Biochemist: A glutamine on one target helix lies against much of our starting design, a 75-residue minibinder. The target is dCTP deaminase from a Candidatus Bathyarchaeota archaeon.

Target sequence: MILGHVELLKRLQRDLVVNPLDRDQVRENGIDLSIGDQLTIEPKAFALAKTREWVEFPTDLVGLCNLRSTYARKGLLIPPTVVDAGFKGKLVIEIVNLSNQPYTFKQGERFLHLIVAKCQGAKPYSGKYQHQT

Starting binder: MSLQEKILKPIKEMIKSMNFNEMLALSRAAYRIIEAIDEAAESGEISMSDPFTRFIYNLAERTIELLEEAIEELQ

Computed backbone of the complex, before any changes:
């Protein structure tokens, strides 16, 4: 079950941490996340983007990451990216520029849409990126 | 005015000066207080029949309610 605006706010008040977070980052059915540092991706190149926000996922929620739709029209793609239940840290997103133009993300640019879903019977994250900064 | 109400009044005033991020952080902290009390009571370390424990628990719950109301008003 994907968490809508009302349920996102309830979980953000209790055990889902997204910090820092502006009110208008909480959308109808997800949370828009921002890039931490300016990043230029040359044509046909690949880069790692780190979010500004630190997240902490409770053990019953997972995240699904997508680029905001405007970026796909610019030839930017990410691989399917999941935030595991129990993950704590900043997200590192692999972004590919398939276009013939460089693209520069400005610091704080909201580039990522995070869908949050309930996950029944999840095994909490214990991987090497736990507490990633 | 009850003791709880006397304490809640300044809390309400402080919440008015908070931004969204501060409201979320305080709400999460209040939930952690409730969880810690629940865990300590379950283990027998403290008792929920203790008036001070009940007072702190209730104050945390009321603070969460006030924060929820304040967050809704930002919409």
């Amino acid at each position: 079950m994907i968490l809508g605006h009302v349920e996102l706010l309830k979980r953000l008040q209790r055990d889902l941490v997204v910090n820092p977070l502006d009110r208008d980052q909480v959308r109808e059915n997800g949370i828009d996340l921002s890039i931490g540092d300016q990043l230029t991706i040359e044509p046909k190149a690949f880069a790692l983007a780190k979010t500004r926000e630190w997240v902490e996922f409770p053990t019953d929620l997972v995240g699904l990451c997508n680029l905001r739709s405007t970026y796909a029209r610019k030839g930017l793609l990410i691989p399917p990216t999941v935030v595991d239940a129990g993950f704590k840290g900043k997200l590192v997103i692999e972004i590919v520029n398939l276009s013939n133009q460089p693209y520069t993300f400005k610091q704080g640019e909201r580039f990522l849409h995070l869908i949050v879903a309930k996950c029944q019977g999840a095994k909490p994250y214990s991987g090497k990126y736990q507490h990633q900064t | 005015m009850s003791l709880q109400e006397k304490i809640l009044k300044p809390i309400k005033e402080m919440i008015k000066s908070m931004n969204f991020n501060e409201m979320l952080a305080l709400s999460r902290a209040a939930y952690r207080i409730i969880e810690a009390i629940d865990e300590a009571a379950e283990s027998g370390e403290i008792s929920m029949s203790d008036p001070f424990t009940r007072f702190i628990y209730n104050l945390a719950e009321r603070t969460i309610e006030l924060l929820e109301e304040a967050i809704e008003e930002l919409q």

How do they meet?

Structural biologist: Every structure and binding verdict here comes from computation, not experiment. That glutamine is target Gln13, and the binder's second helix runs across it and its neighbors, with support from the third helix. Each candidate carries changes to the binder and is compared with the parent, the best design so far.

Biochemist: Take L24Q and Y31D, in the second helix. Leu24 rests against target Leu12 and Gln13, and Tyr31 against target Gln13 and Arg14. Is this candidate predicted to bind less or more avidly?

Structural biologist: Far less avidly, and it cannot be placed reliably on the target. Trading leucine and an aromatic ring for polar groups probably removes useful packing.

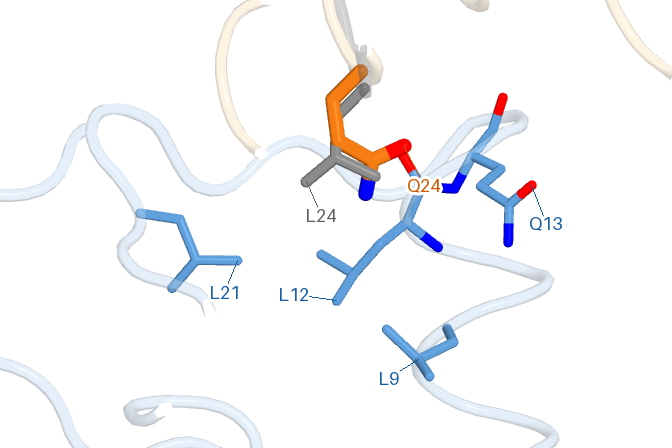
L24Q overlaid on the parent's pose, with the old side chain gray, the new one orange, and target Leu9, Leu12, Gln13 and Leu21 blue. Here and below, any dashes link polar atoms that lie close in one sampled model; only those that persist from model to model count as bonds in the text.

Biochemist: Next come L24N, S27T, R28F and Y31Q. Ser27 hydrogen-bonds to the target's Gln13 backbone. Arg28 bonds to the backbone of target Leu12 and Gln13 and lies against Arg14 and Val17. If built, would this beat the parent?

Structural biologist: Probably not; it is predicted to fall far short, with no dependable binding mode. Phenylalanine lacks arginine's side-chain hydrogen-bond donors, but any of these changes could be responsible.

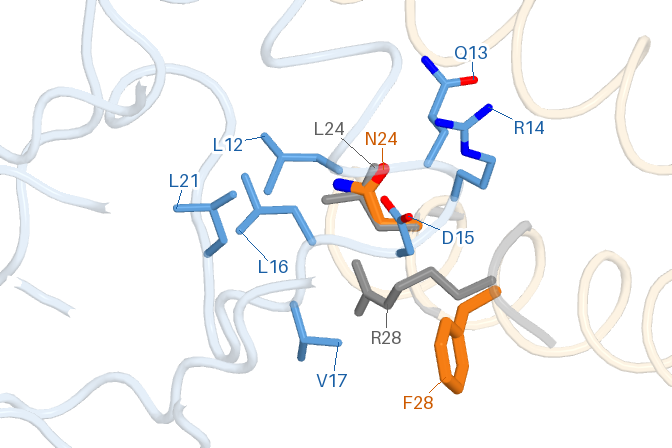
R28F and L24N on the parent's pose, beside target Leu12 through Val17.

Biochemist: How do F20Y, L24D, E68T and I71F change affinity? Phe20 nestles among target Leu9, Leu21, Asp22, Arg23 and Val26. From the third helix, Ile71 presses on target Gln13, which Glu68 just brushes.

Structural biologist: They lower predicted affinity sharply and leave the pose uncertain. A charged aspartate against target Leu12 is a plausible cause, as is crowding by the larger side chains.

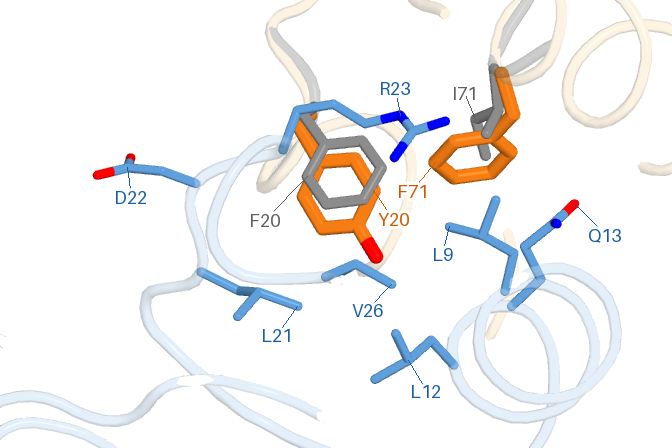
F20Y and I71F on the parent's pose, near target Leu9, Gln13, Leu21 and Arg23.

Biochemist: R28L replaces that backbone-bonding arginine, and L67R replaces a third-helix leucine with no lasting target contact. Less avid or more?

Structural biologist: Far less, by prediction, and no convincing complex emerges. Leucine cannot supply side-chain hydrogen bonds, though the new arginine might also disturb the binder's own packing.

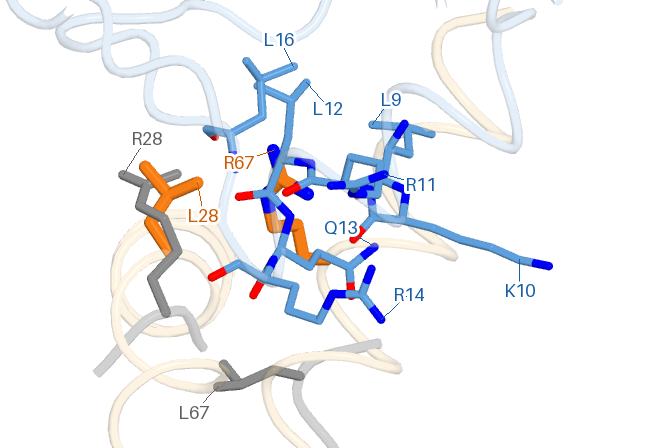
R28L and L67R on the parent's pose, alongside target Leu9 through Arg14.

Biochemist: Consider K9A, in the first helix, with A25M, E35D and E68A. Of the old residues, only Glu68 even grazes the target, at Gln13. Would this outdo the parent?

Structural biologist: Most likely, yes; predicted binding improves, and it becomes the parent. Asp35 forms a salt bridge with target Arg14, while Met25 brushes target Asn19 and Ala68 still grazes Gln13. The shorter acid may position its charge better, although its contribution is not isolated.

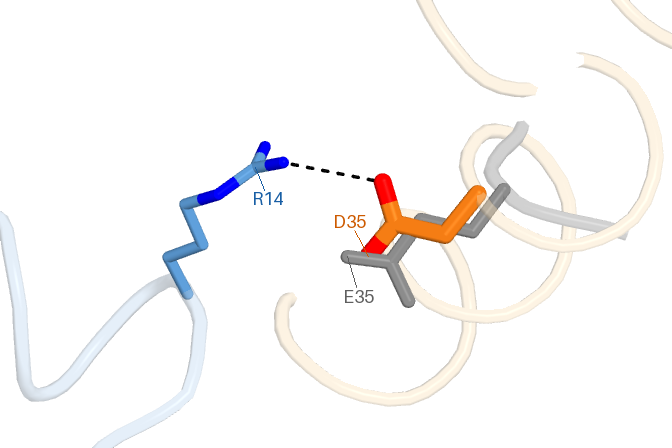
E35D with target Arg14.

Biochemist: What do N21D, L24M, M25Q and R32M do to affinity? Asn21 hydrogen-bonds to target Asn19 and the Leu21 backbone. Leu24 and Met25 sit as described, and Arg32 has no consistent partner.

Structural biologist: They are expected to lower it, so the parent stays. Asp21 keeps the backbone bond and meets target Pro20, but loses Asn19, which Gln25 now bonds. Met24 keeps leucine's partners, and Met32 finds none. Perhaps a neutral amide at 21 suits this stretch better than an acid, with target Asp22 nearby.

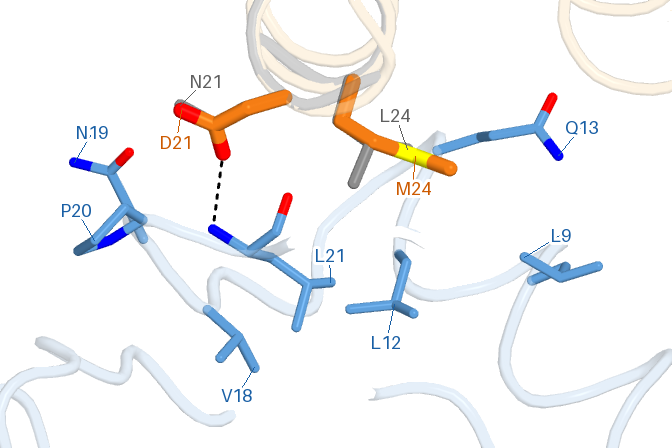
N21D and L24M with target Leu12, Gln13, Asn19, Pro20 and Leu21.

Biochemist: F52E, L67V and I71V all fall in the third helix. Of the old residues, only Ile71 steadily touches the target, at Gln13. Is binding less or more avid?

Structural biologist: More avid in the prediction, and all three changes carry forward. Val71 still meets target Gln13, Val67 skims it, and Glu52 stays off the interface. Smaller side chains may let the helices settle better, but the contacts hardly explain the gain.

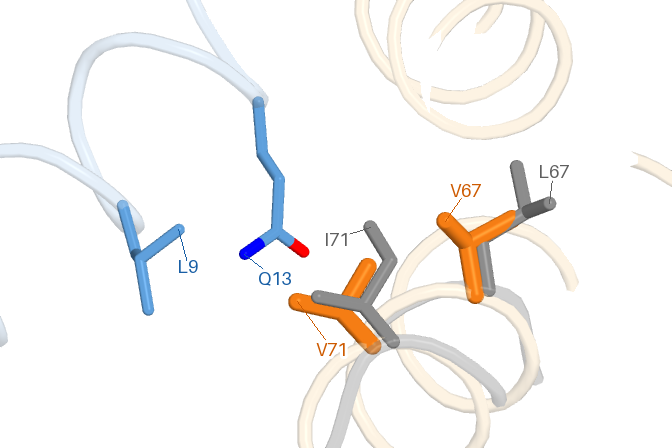
I71V and L67V with target Leu9 and Gln13.

Biochemist: F20I, L24E, S27W and R28Y replace the ring beside target Leu9, the leucine on target Leu12, and the serine and arginine that bond to target backbone. Would that candidate win?

Structural biologist: Probably not; modelled binding is far worse, with no trustworthy placement. Charge at 24 and bulk at 27 could each spoil the close fit, but the effects cannot be separated.

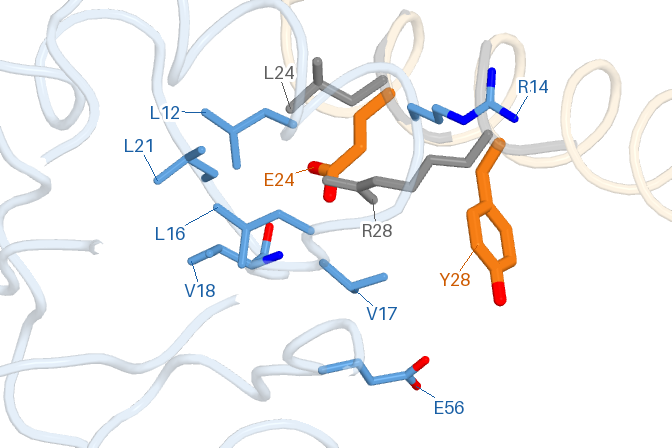
R28Y and L24E on the parent's pose, near target Leu12, Arg14, Val17 and Leu21.

Biochemist: How about Y31L with V67A? Tyr31 lies across target Gln13 and Arg14, and Val67 only skims Gln13.

Structural biologist: Predicted affinity drops steeply. Leu31 reaches only target Arg14. Elsewhere, Asp35 loses its salt bridge, and Arg28 loses bonds the parent makes to the target backbone at Gln13 and Leu16. The broad ring may brace this network, though alanine could also loosen the helix bundle.

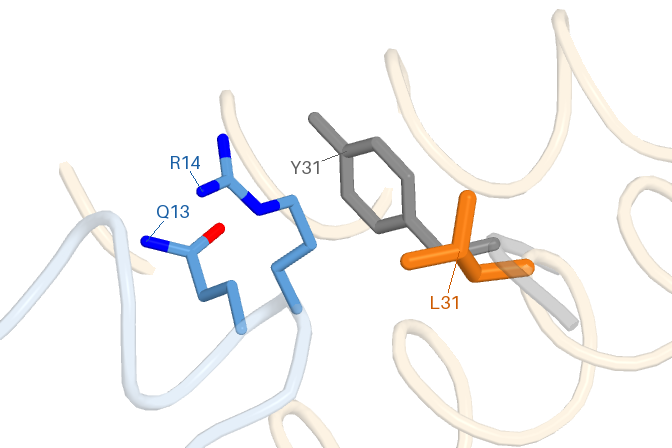
Y31L with target Gln13 and Arg14.

Biochemist: Now D35M, V67L and A68E. Asp35 pairs with target Arg14, while Val67 and Ala68 lightly touch target Gln13. Does this bind less or more avidly?

Structural biologist: Less avidly, as computed. Met35 has no stable partner, Leu67 grazes target Gln13, and Glu68 grazes Gln13 and Arg14. Tyr31 loses its packing against target Gln13; Arg28 gains packing there but drops its bond to target Leu16. The missing salt bridge is a likely cost, which Glu68 apparently does not repay.

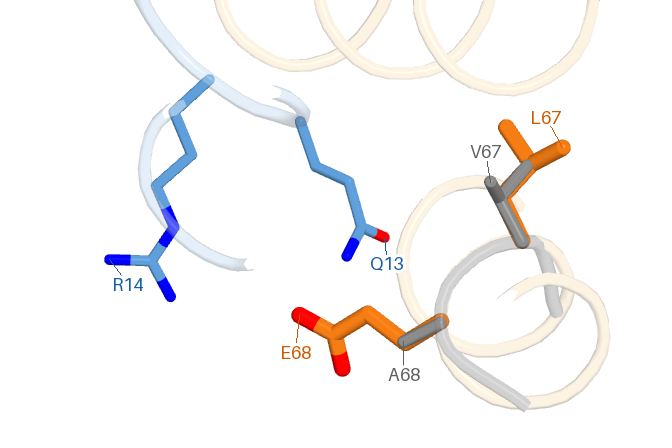
A68E and V67L with target Gln13 and Arg14.

Biochemist: In this parent, Arg32 just reaches target Glu56, and Ala68 brushes target Gln13. Would R32I with A68L beat it?

Structural biologist: Probably not; it is predicted to fall well short. Ile32 loses that touch, and Leu68 still only brushes target Gln13. Such small differences don't explain so large a drop. Lost charge attraction or crowding are possibilities.

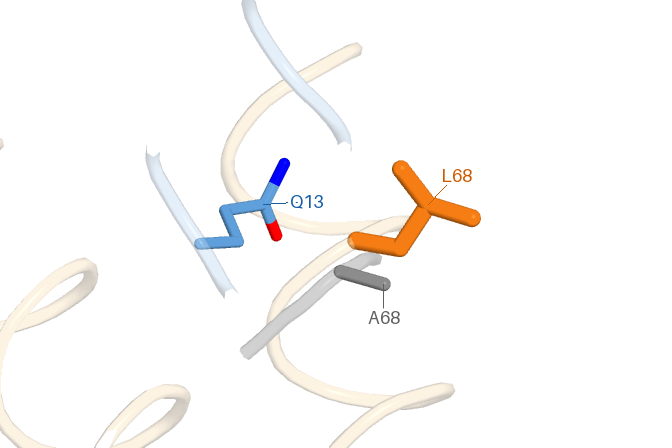
A68L with target Gln13.

Biochemist: How do I7T and L74M affect affinity? Ile7, in the first helix, has no regular target contact, and Leu74, in the third, grazes target Arg23.

Structural biologist: They are predicted to raise it, making this the parent. Thr7 and Met74 behave much like their predecessors. Arg28 gains packing on target Gln13 and gives up its bond to the Leu16 backbone. A subtle repositioning is possible, but the contacts offer no clear cause.

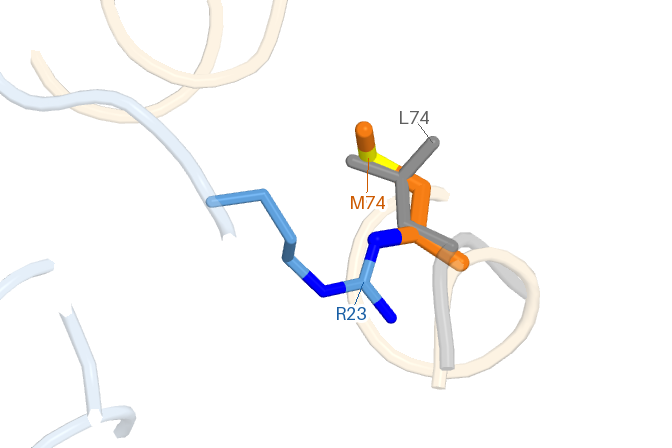
L74M with target Arg23.

Biochemist: Take F20D and N21Q. Phe20 occupies the patch around target Leu9, Leu21 and Val26, and Asn21 engages target Asn19, Pro20 and Leu21. Less avid or more?

Structural biologist: Far less in the prediction, which finds no reliable arrangement. A small acid probably suits that largely nonpolar patch poorly, and glutamine may be too long for asparagine's hydrogen bonds.

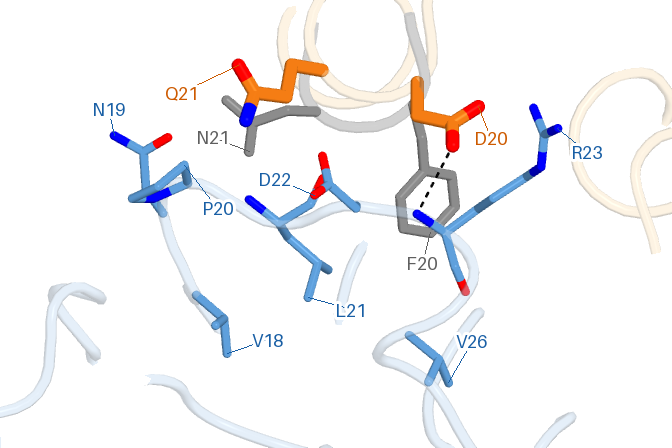
F20D and N21Q on the parent's pose, with target Val18 through Arg23 and Val26.

Biochemist: Would I34A, E73A and Q75N surpass the parent? Ile34 and Glu73 lack steady contacts, and the terminal Gln75 now only skims target His5, Leu9 and Arg23.

Structural biologist: Probably not; they are predicted to be about even, so the parent stays. Asn75 grazes only target Arg23, and neither alanine engages the target. These side chains seem to contribute little.

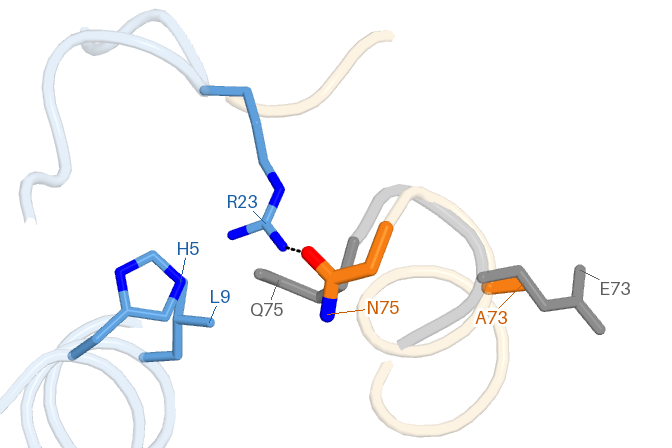
Q75N and E73A with target His5, Leu9 and Arg23.

Biochemist: What happens with N21V, L24M and R32H? Asn21 bonds to target Asn19 and Leu21, Leu24 covers target Leu12 and Gln13, and Arg32 now has a salt bridge to target Glu56.

Structural biologist: Expected affinity falls greatly. Val21 merely rests against target Asn19, His32 loses the bridge, and Met24 keeps the same neighbors. The lost polar interactions are the likeliest reason.

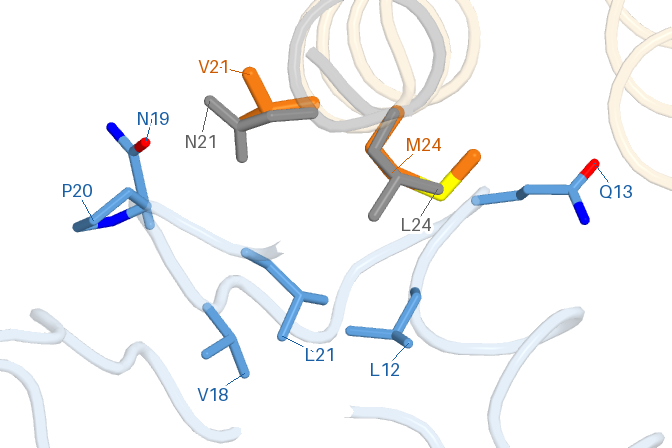
N21V and L24M with target Leu12, Gln13, Asn19 and Leu21.

Biochemist: Consider F20W, M25F, S27A and Q75S. Phe20 fills its patch, Met25 brushes target Asn19, Ser27 bonds to the target's Gln13 backbone, and Gln75 makes only glancing contacts. Is binding less or more avid?

Structural biologist: Far less avid, as modelled. Trp20 bonds to the target's Leu21 backbone but loses packing against Leu21 and Val26. Ala27 touches target Gln13 without the hydrogen bond, Phe25 has no firm contact, and Ser75 grazes target Arg23. Asn21 also loses its hold on target Asn19 and Pro20, and Arg32 its bridge. The larger ring may displace the helix, though losing serine's hydroxyl could matter too.

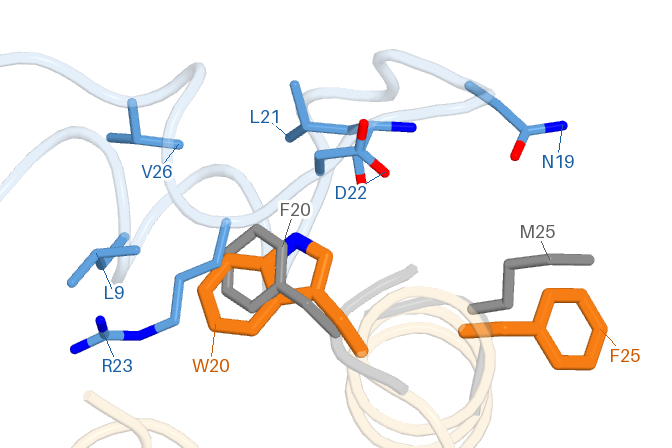
F20W and M25F with target Leu9, Asn19, Leu21, Asp22, Arg23 and Val26.

Biochemist: Which design comes out best overall?

Structural biologist: The one carrying I7T, K9A, A25M, E35D, F52E, L67V, E68A, I71V and L74M, which is predicted to bind far better than the start.

Its sequence: MSLQEKTLAPIKEMIKSMNFNEMLMLSRAAYRIIDAIDEAAESGEISMSDPETRFIYNLAERTIELVAEAVEEMQ

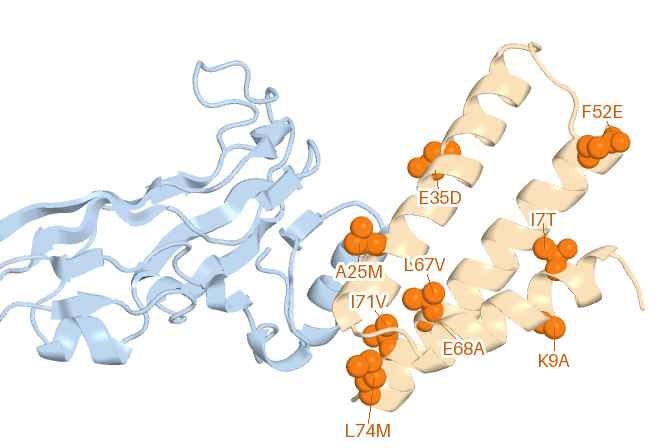
The whole final complex, with the target pale blue, the binder pale orange, and side chains that differ from the start as orange spheres.

Biochemist: So what does this target want from a binder?

Structural biologist: The predictions favor keeping the center of the second helix intact, though changes always come in groups, so each preference is an inference. For packing, they favor Phe20 in the patch around target Leu9, Leu21 and Val26, Leu24 against target Leu12, and aromatic Tyr31 across target Gln13 and Arg14. For hydrogen bonds to the target backbone, they favor an amide at Asn21, a small hydroxyl at Ser27 and a long donor at Arg28.

Around that center they favor complementary charges, with Arg32 facing target Glu56 and Asp35 facing target Arg14, and compact third-helix residues near target Gln13: Val67, Ala68 and Val71. They disfavor candidates with polar or charged residues at 24, a different size or charge at 20, nonpolar replacements for the bonding side chains, no ring at 31, or bulk at 68. The predicted gains all come from changes at the edge of the interface or beyond it.